# Side-chain changes in an antibody Fv modelled against a DUF3969 family protein

The target is a DUF3969 family protein from Bacilli.

Target sequence: MNNKQSLEKIILIKILGIVNALEENLITIEEAEKILFSPYTIELLKTKKVSNEVLDILILGTELEDVLSLIPDKLNDSLSEIKQLSFQLLKQKNKYEIDDKVLR

Starting Fv, with the heavy and light chains each numbered sequentially: VH: EVKLQESGPSLVKPSQTLSLTCSVTGDFIYYGVRSWIRQFPGNRLEYMGFVFYSMGNDYNPSLKSRISITRDTSKNQYYLDLNSVTTEDTAVYYCANVKSEYWGQGTTVTVSS VL: DIELTQSPATLSVTPGNSVSISCRASQSLIDDDGENELFWYQQKSHESPRLLIKYASTLESGIPSRFSGSGSGTDFTLSINSVETEDLAVYFCQQQYQANMTFGGGTKLEIK

Nothing here is measured in a laboratory: every structure and every outcome is a computed prediction.

1. Predicted binding with heavy Y30->S holds. The tyrosine, in CDR-H1, rests against target P39, whereas the serine finds no lasting partner. Elsewhere, heavy S54 gains a hydrogen bond to target E81 and heavy M55 meets target S78. Either the ring contributes little or these gains offset its loss, and the starting Fv remains the working design.

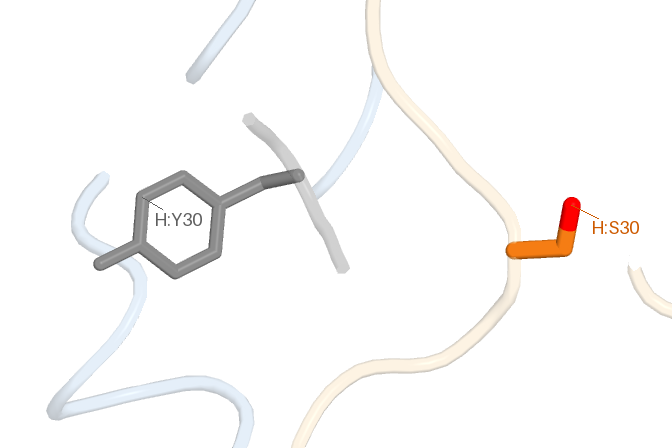
Heavy Y30->S, with the old binder laid onto the new pose, the old side chain in gray and the new in orange; target residues, blue in the close-ups, are too distant to be drawn here. Dashes in these pictures mark polar contacts in a single prediction; the text counts only contacts that most of the models share.

2. The heavy V98->F variant's predicted affinity sinks far below that of the working design. The valine, in CDR-H3, lies against target L70, and with phenylalanine the Fv can no longer be placed on the target with confidence. Both side chains are hydrophobic, so the likelier difficulty is the bulk of the ring. Valine stays.

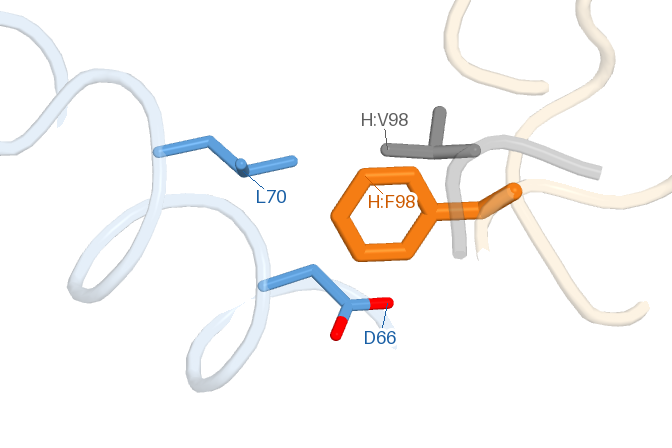
Heavy V98->F, with target D66 and L70.

3. For heavy S54->N, the prediction is no difference from the working design. The CDR-H2 serine hydrogen bonds to target S78 and, through its backbone, to target E63. Asparagine instead touches target L60 and hydrogen bonds to target E81, while heavy M55 settles against target S78. One set of polar contacts appears to replace another of similar worth, and the change is not kept.

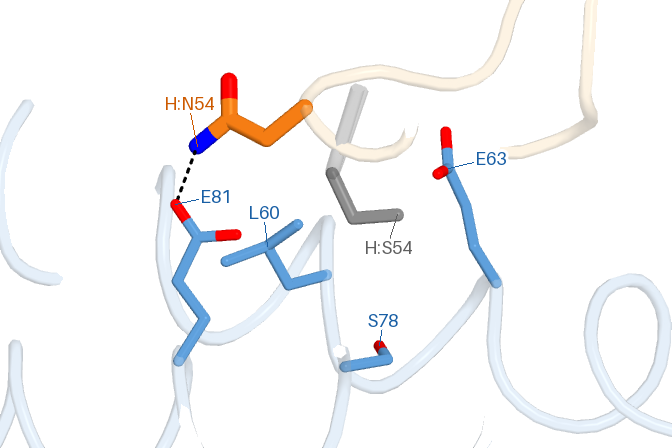
Heavy S54->N among target L60, E63, S78 and E81.

4. Following heavy V33->P, the complex is predicted to be more stable. This CDR-H1 position moves its contact from target E63 to D66 as the Fv shifts on the surface. Heavy Y30 gains a hydrogen bond to target K46, heavy Y31 reaches target P39, and heavy M55 reaches target K74. In exchange, heavy Y53 loses its packing against target D56 and L60, and heavy K99 its salt bridge to target E65. Proline restricts the backbone and may favor a loop shape that fits better, although its own contact cannot be separated from the wider rearrangement. The change enters the working design.

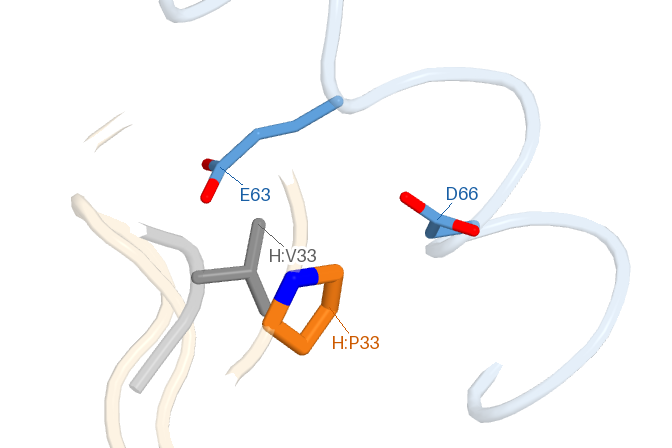
Heavy V33->P beside target E63 and D66.

5. It would seem that heavy F52->N leaves predicted affinity far lower. The CDR-H2 phenylalanine spans target E63, D66, V67 and I71, and the asparagine variant has no dependable binding arrangement. A small polar amide presumably cannot replace a broad ring that covers two hydrophobic side chains and the nonpolar parts of two acidic residues. Phenylalanine is retained.

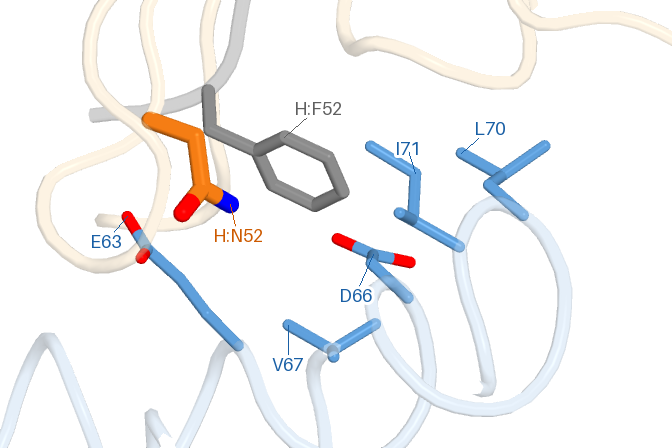
Heavy F52->N, with target E63, D66, V67, L70 and I71.

6. Owing to heavy V98->E, the modelled complex weakens. A hydrophobic contact with target L70 gives way to a carboxylate near target D66, and repulsion between the two acids is a plausible cause. Heavy Y31 also loses its hold on target I42 and E43, although heavy Y53 regains packing against target D56. The change is set aside.

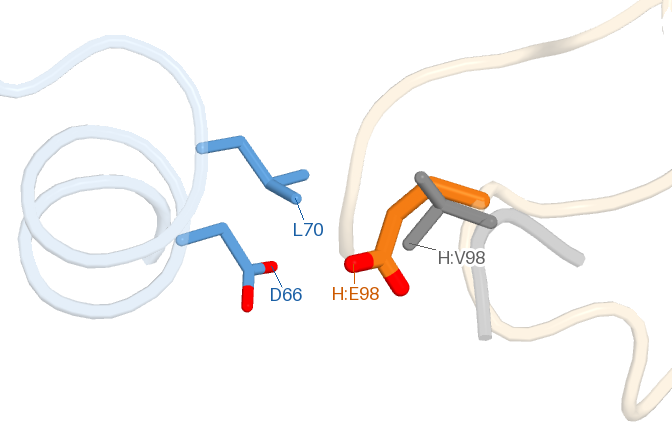
Heavy V98->E near target D66 and L70.

7. Predicted binding with heavy V98->F, now in the presence of heavy P33, worsens greatly. As in round 2, replacing the valine that meets target L70 leaves no reliable model of the complex. The shift brought by proline has apparently made no room for a ring here, and valine again stays.

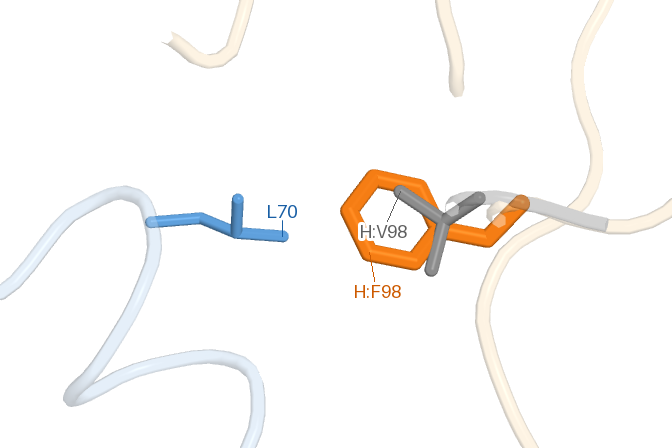
Heavy V98->F alongside target L70.

8. The heavy Y31->L variant's predicted affinity stays about level with that of the working design. The CDR-H1 tyrosine lies across target P39, I42 and E43 and hydrogen bonds to that glutamate, while leucine makes no persistent contact. The Fv shifts, however, bringing heavy I29 onto target I42 and I59 and heavy Y30 onto target P39. Heavy F28 leaves target E43, and heavy Y30 leaves target K46 and I59. The neighbors seem to compensate for the missing tyrosine, so an even result need not mean that a residue is idle. The change is not adopted.

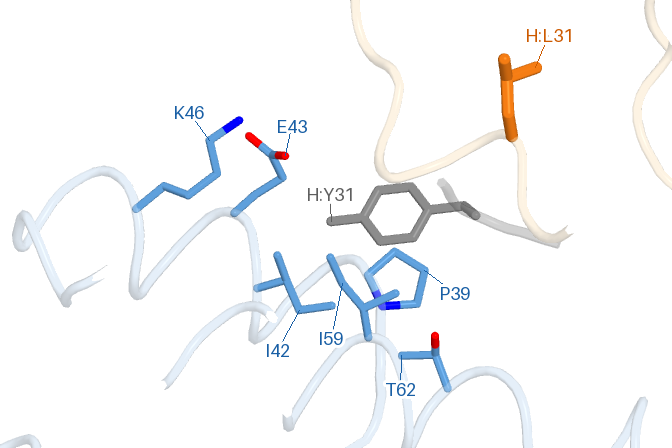
Heavy Y31->L, with target P39, I42, E43, K46, I59 and T62.

9. For heavy F52->Q, the prediction is a large regression from the working design. With the ring removed from target E63, D66, V67 and I71, the placement of the Fv again becomes uncertain. Glutamine is longer than asparagine yet also fares badly, which suggests that added reach cannot substitute for a flat nonpolar face. Phenylalanine remains.

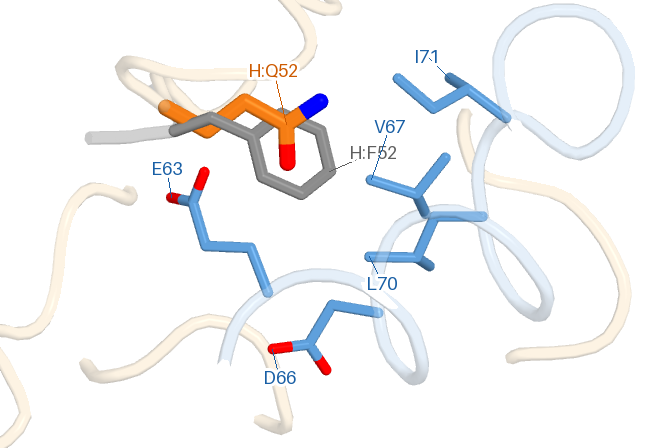
Heavy F52->Q, with the variant laid onto the earlier design's pose beside target E63, D66, V67, L70 and I71.

10. Following light Q98->K, the complex is expected to be more stable. The CDR-L3 glutamine has no consistent contact, and lysine only grazes target S69, L70 and P72. Next to it, light A99 gains a backbone-to-backbone hydrogen bond with target L70. The benefit may come from this seating of the loop, or from adding positive charge near an acidic face of the target, although the lysine forms no salt bridge. The working design now carries heavy V33->P + light Q98->K.

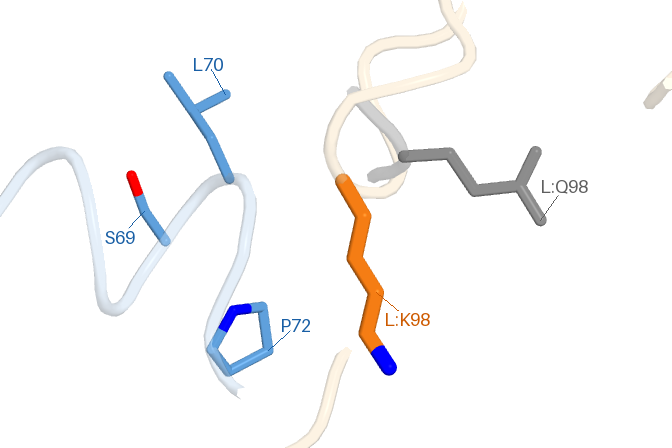
Light Q98->K beside target S69, L70 and P72.

11. Heavy Y31->K leaves computed affinity far lower. Tyrosine covers target P39 and I42 and hydrogen bonds to target E43, but lysine holds none of them, despite a charge complementary to the glutamate. Heavy Y30 gains contact with target I42, heavy K99 with target S69 and light M101 with target L70. These gains apparently cannot compensate as the repositioning in round 8 seems to, and tyrosine is kept.

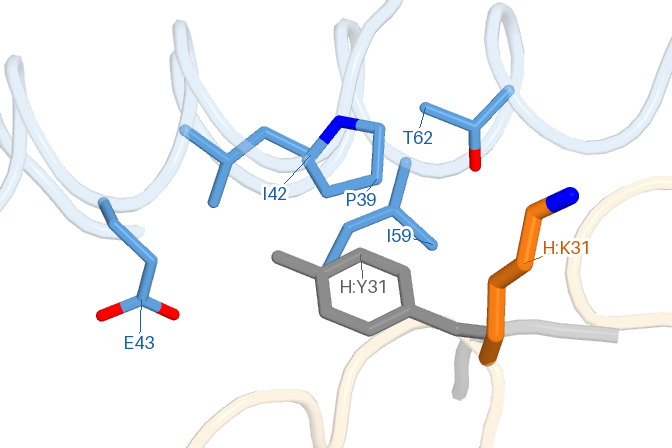
Heavy Y31->K, with target P39, I42, E43, I59 and T62.

12. Owing to heavy Y53->D, the predicted complex weakens. This CDR-H2 tyrosine hydrogen bonds to target D56 and leans on target I59. Aspartate does neither, and although the backbone hydrogen bond to target E63 survives, the two negative side chains now lie close together. Among other adjustments, heavy K99 gains a salt bridge to target D66 and heavy Y30 loses its bond to target K46. Lost reach and charge repulsion probably both contribute, and the change is dropped.

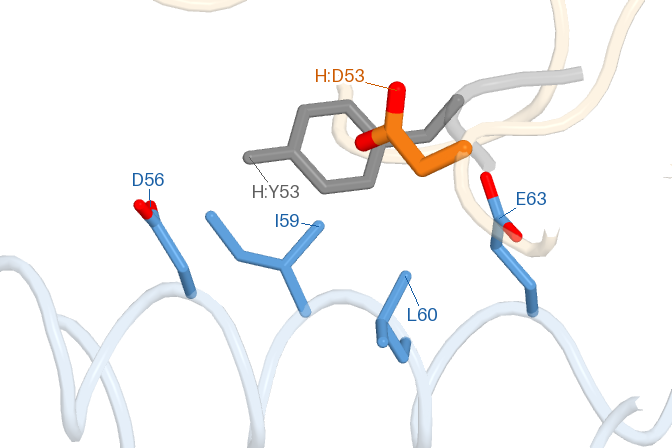
Heavy Y53->D among target D56, I59, L60 and E63.

13. Predicted binding with heavy Y31->F worsens sharply. The ring still sits on target P39 and I42, but without the hydroxyl its hydrogen bond to target E43 is gone. Heavy Y30 bonds to that glutamate instead, and heavy Y53 gains packing against target D56, without rescuing the result. The hydroxyl therefore seems important in this binding arrangement; the tolerated leucine of round 8 involves an earlier design and a shifted Fv. Tyrosine stays.

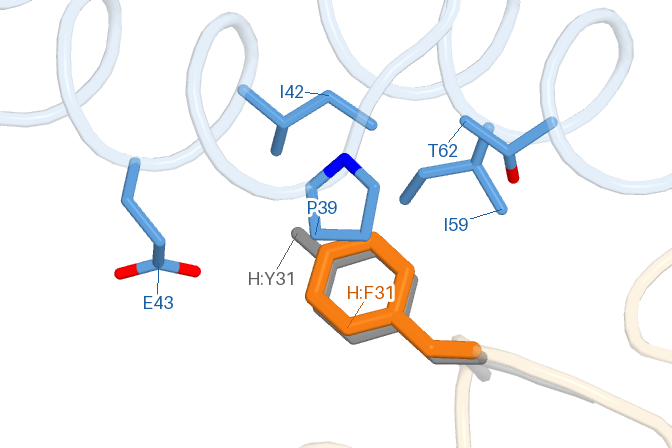
Heavy Y31->F, with target P39, I42, E43, I59 and T62.

14. The heavy Y30->T variant's affinity is expected to stay level with that of the working design. Threonine preserves the contact with target I59 and gives up the hydrogen bond to target K46. That bond appears to add little, as is common for bonds to flexible surface lysines, where water competes. The result echoes the tolerance of serine in round 1, and the working design is unchanged.

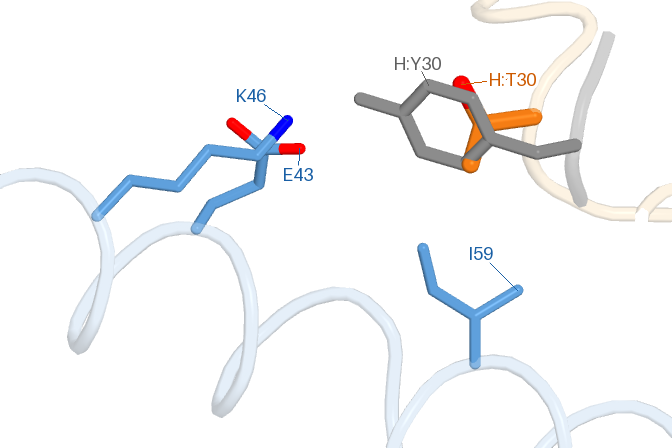
Heavy Y30->T near target E43, K46 and I59.

15. For heavy G56->K, the prediction is a large improvement on the working design. The CDR-H2 glycine has no stable contact, whereas lysine runs along target I71, K74 and S78 and forms a salt bridge with target E81. Both parts of the side chain seem useful, the methylene groups covering surface and the amine pairing with the acid. Heavy S54 loses contact with target L60 and heavy M55 with target S78, apparently a modest price. The change is carried forward.

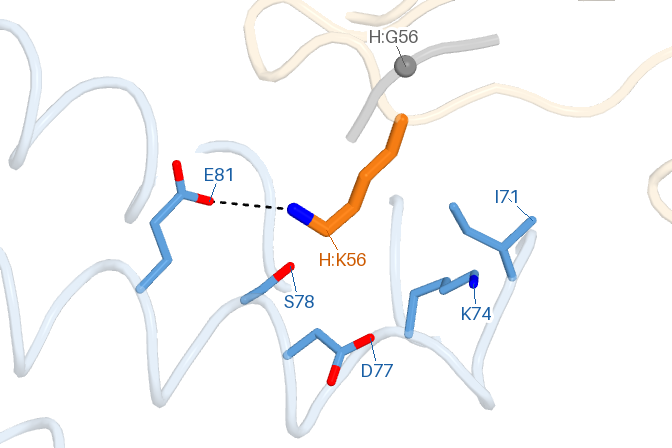
Heavy G56->K, with target I71, K74, D77, S78 and E81.

16. Following heavy F52->Y, the modelled complex is far less stable. Tyrosine meets the same target residues, E63, D66, V67 and I71, and adds hydrogen bonds to the backbone of target D66 and V67. The contacts do not explain the loss. A cost for burying the hydroxyl in a close-fitting site is one possibility, and phenylalanine is retained.

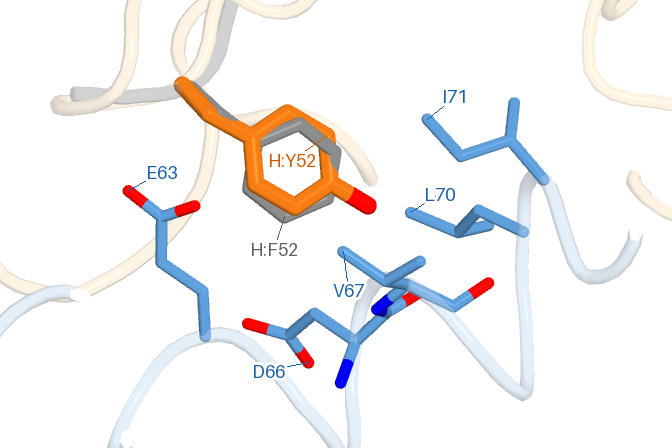
Heavy F52->Y, with target E63, D66, V67, L70 and I71.

17. It would seem that heavy Y53->R leaves predicted affinity much lower. Arginine keeps the contact with target I59 and the backbone bond to target E63, and replaces the hydrogen bond to target D56 with a salt bridge. However, heavy Y30 parts from target K46 and I59, and heavy K56 from target K74. The rigid ring may support the surrounding contacts in a way that a flexible charged chain cannot. The change is rejected.

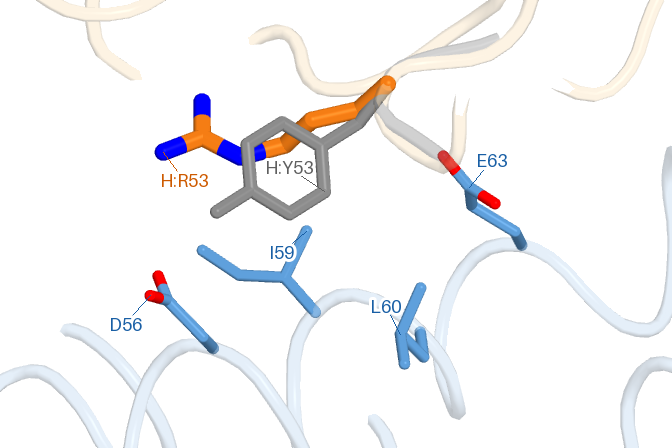
Heavy Y53->R among target D56, I59, L60 and E63.

18. With heavy V98->A, the predicted complex stays about as strong as before. Alanine only brushes target L70, where valine sits against it, and heavy K99 gains a salt bridge to target D66. Set beside phenylalanine and glutamate, this suggests that the position accepts a smaller side chain more readily than bulk or negative charge. Valine is kept.

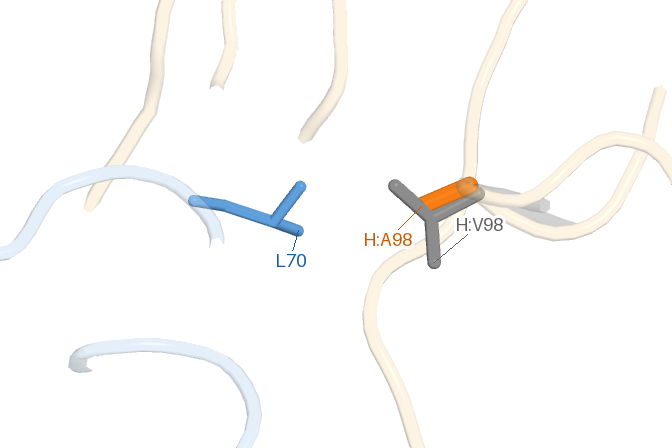
Heavy V98->A alongside target L70.

The best design overall carries heavy V33->P + heavy G56->K + light Q98->K. It is predicted to bind far better than the starting Fv, and its interface is modelled with confidence.

Final Fv: VH: EVKLQESGPSLVKPSQTLSLTCSVTGDFIYYGPRSWIRQFPGNRLEYMGFVFYSMKNDYNPSLKSRISITRDTSKNQYYLDLNSVTTEDTAVYYCANVKSEYWGQGTTVTVSS VL: DIELTQSPATLSVTPGNSVSISCRASQSLIDDDGENELFWYQQKSHESPRLLIKYASTLESGIPSRFSGSGSGTDFTLSINSVETEDLAVYFCQQQYKANMTFGGGTKLEIK

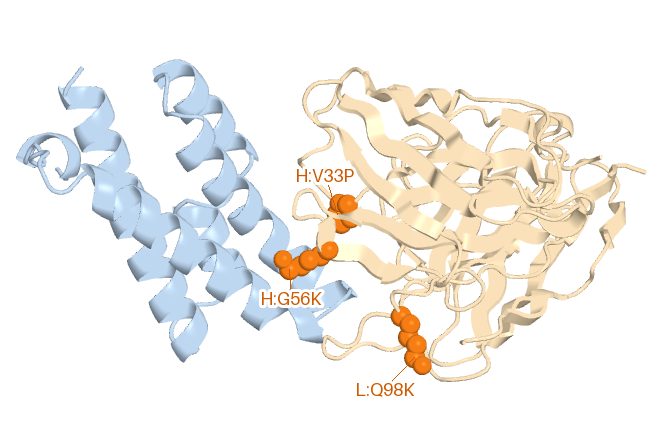
The whole final complex, with the target in pale blue, the Fv in pale orange and the side chains that differ from the start as orange spheres.

The predictions favor a binder that covers this helical, largely acidic surface mainly with its heavy chain. In CDR-H2, they call for an unsubstituted aromatic ring at heavy 52 over target E63, D66, V67 and I71, a tyrosine at heavy 53 reaching target D56 and I59, and a lysine at heavy 56 paired with target E81. In CDR-H1, they favor proline at heavy 33 and tyrosine at heavy 31, with its ring on target P39 and I42 and its hydroxyl at target E43. Target L70 is met by heavy F50 and by a small nonpolar residue at heavy 98. Lysine is preferred to glutamine at light 98 despite little direct contact, while heavy 30 and 54 tolerate the small polar replacements tried.

The predictions disfavor an amide or an added hydroxyl at heavy 52, a bulky ring at heavy 98, and acids at heavy 53 or 98, next to target E63 and D66. Removing the hydroxyl at heavy 31 is also costly, and leucine is tolerated there only alongside a shift of the Fv. Positive charge is no general remedy for this acidic surface: it is favored at two positions that previously have no lasting contact, and disfavored where it displaces the engaged tyrosines at heavy 31 and 53.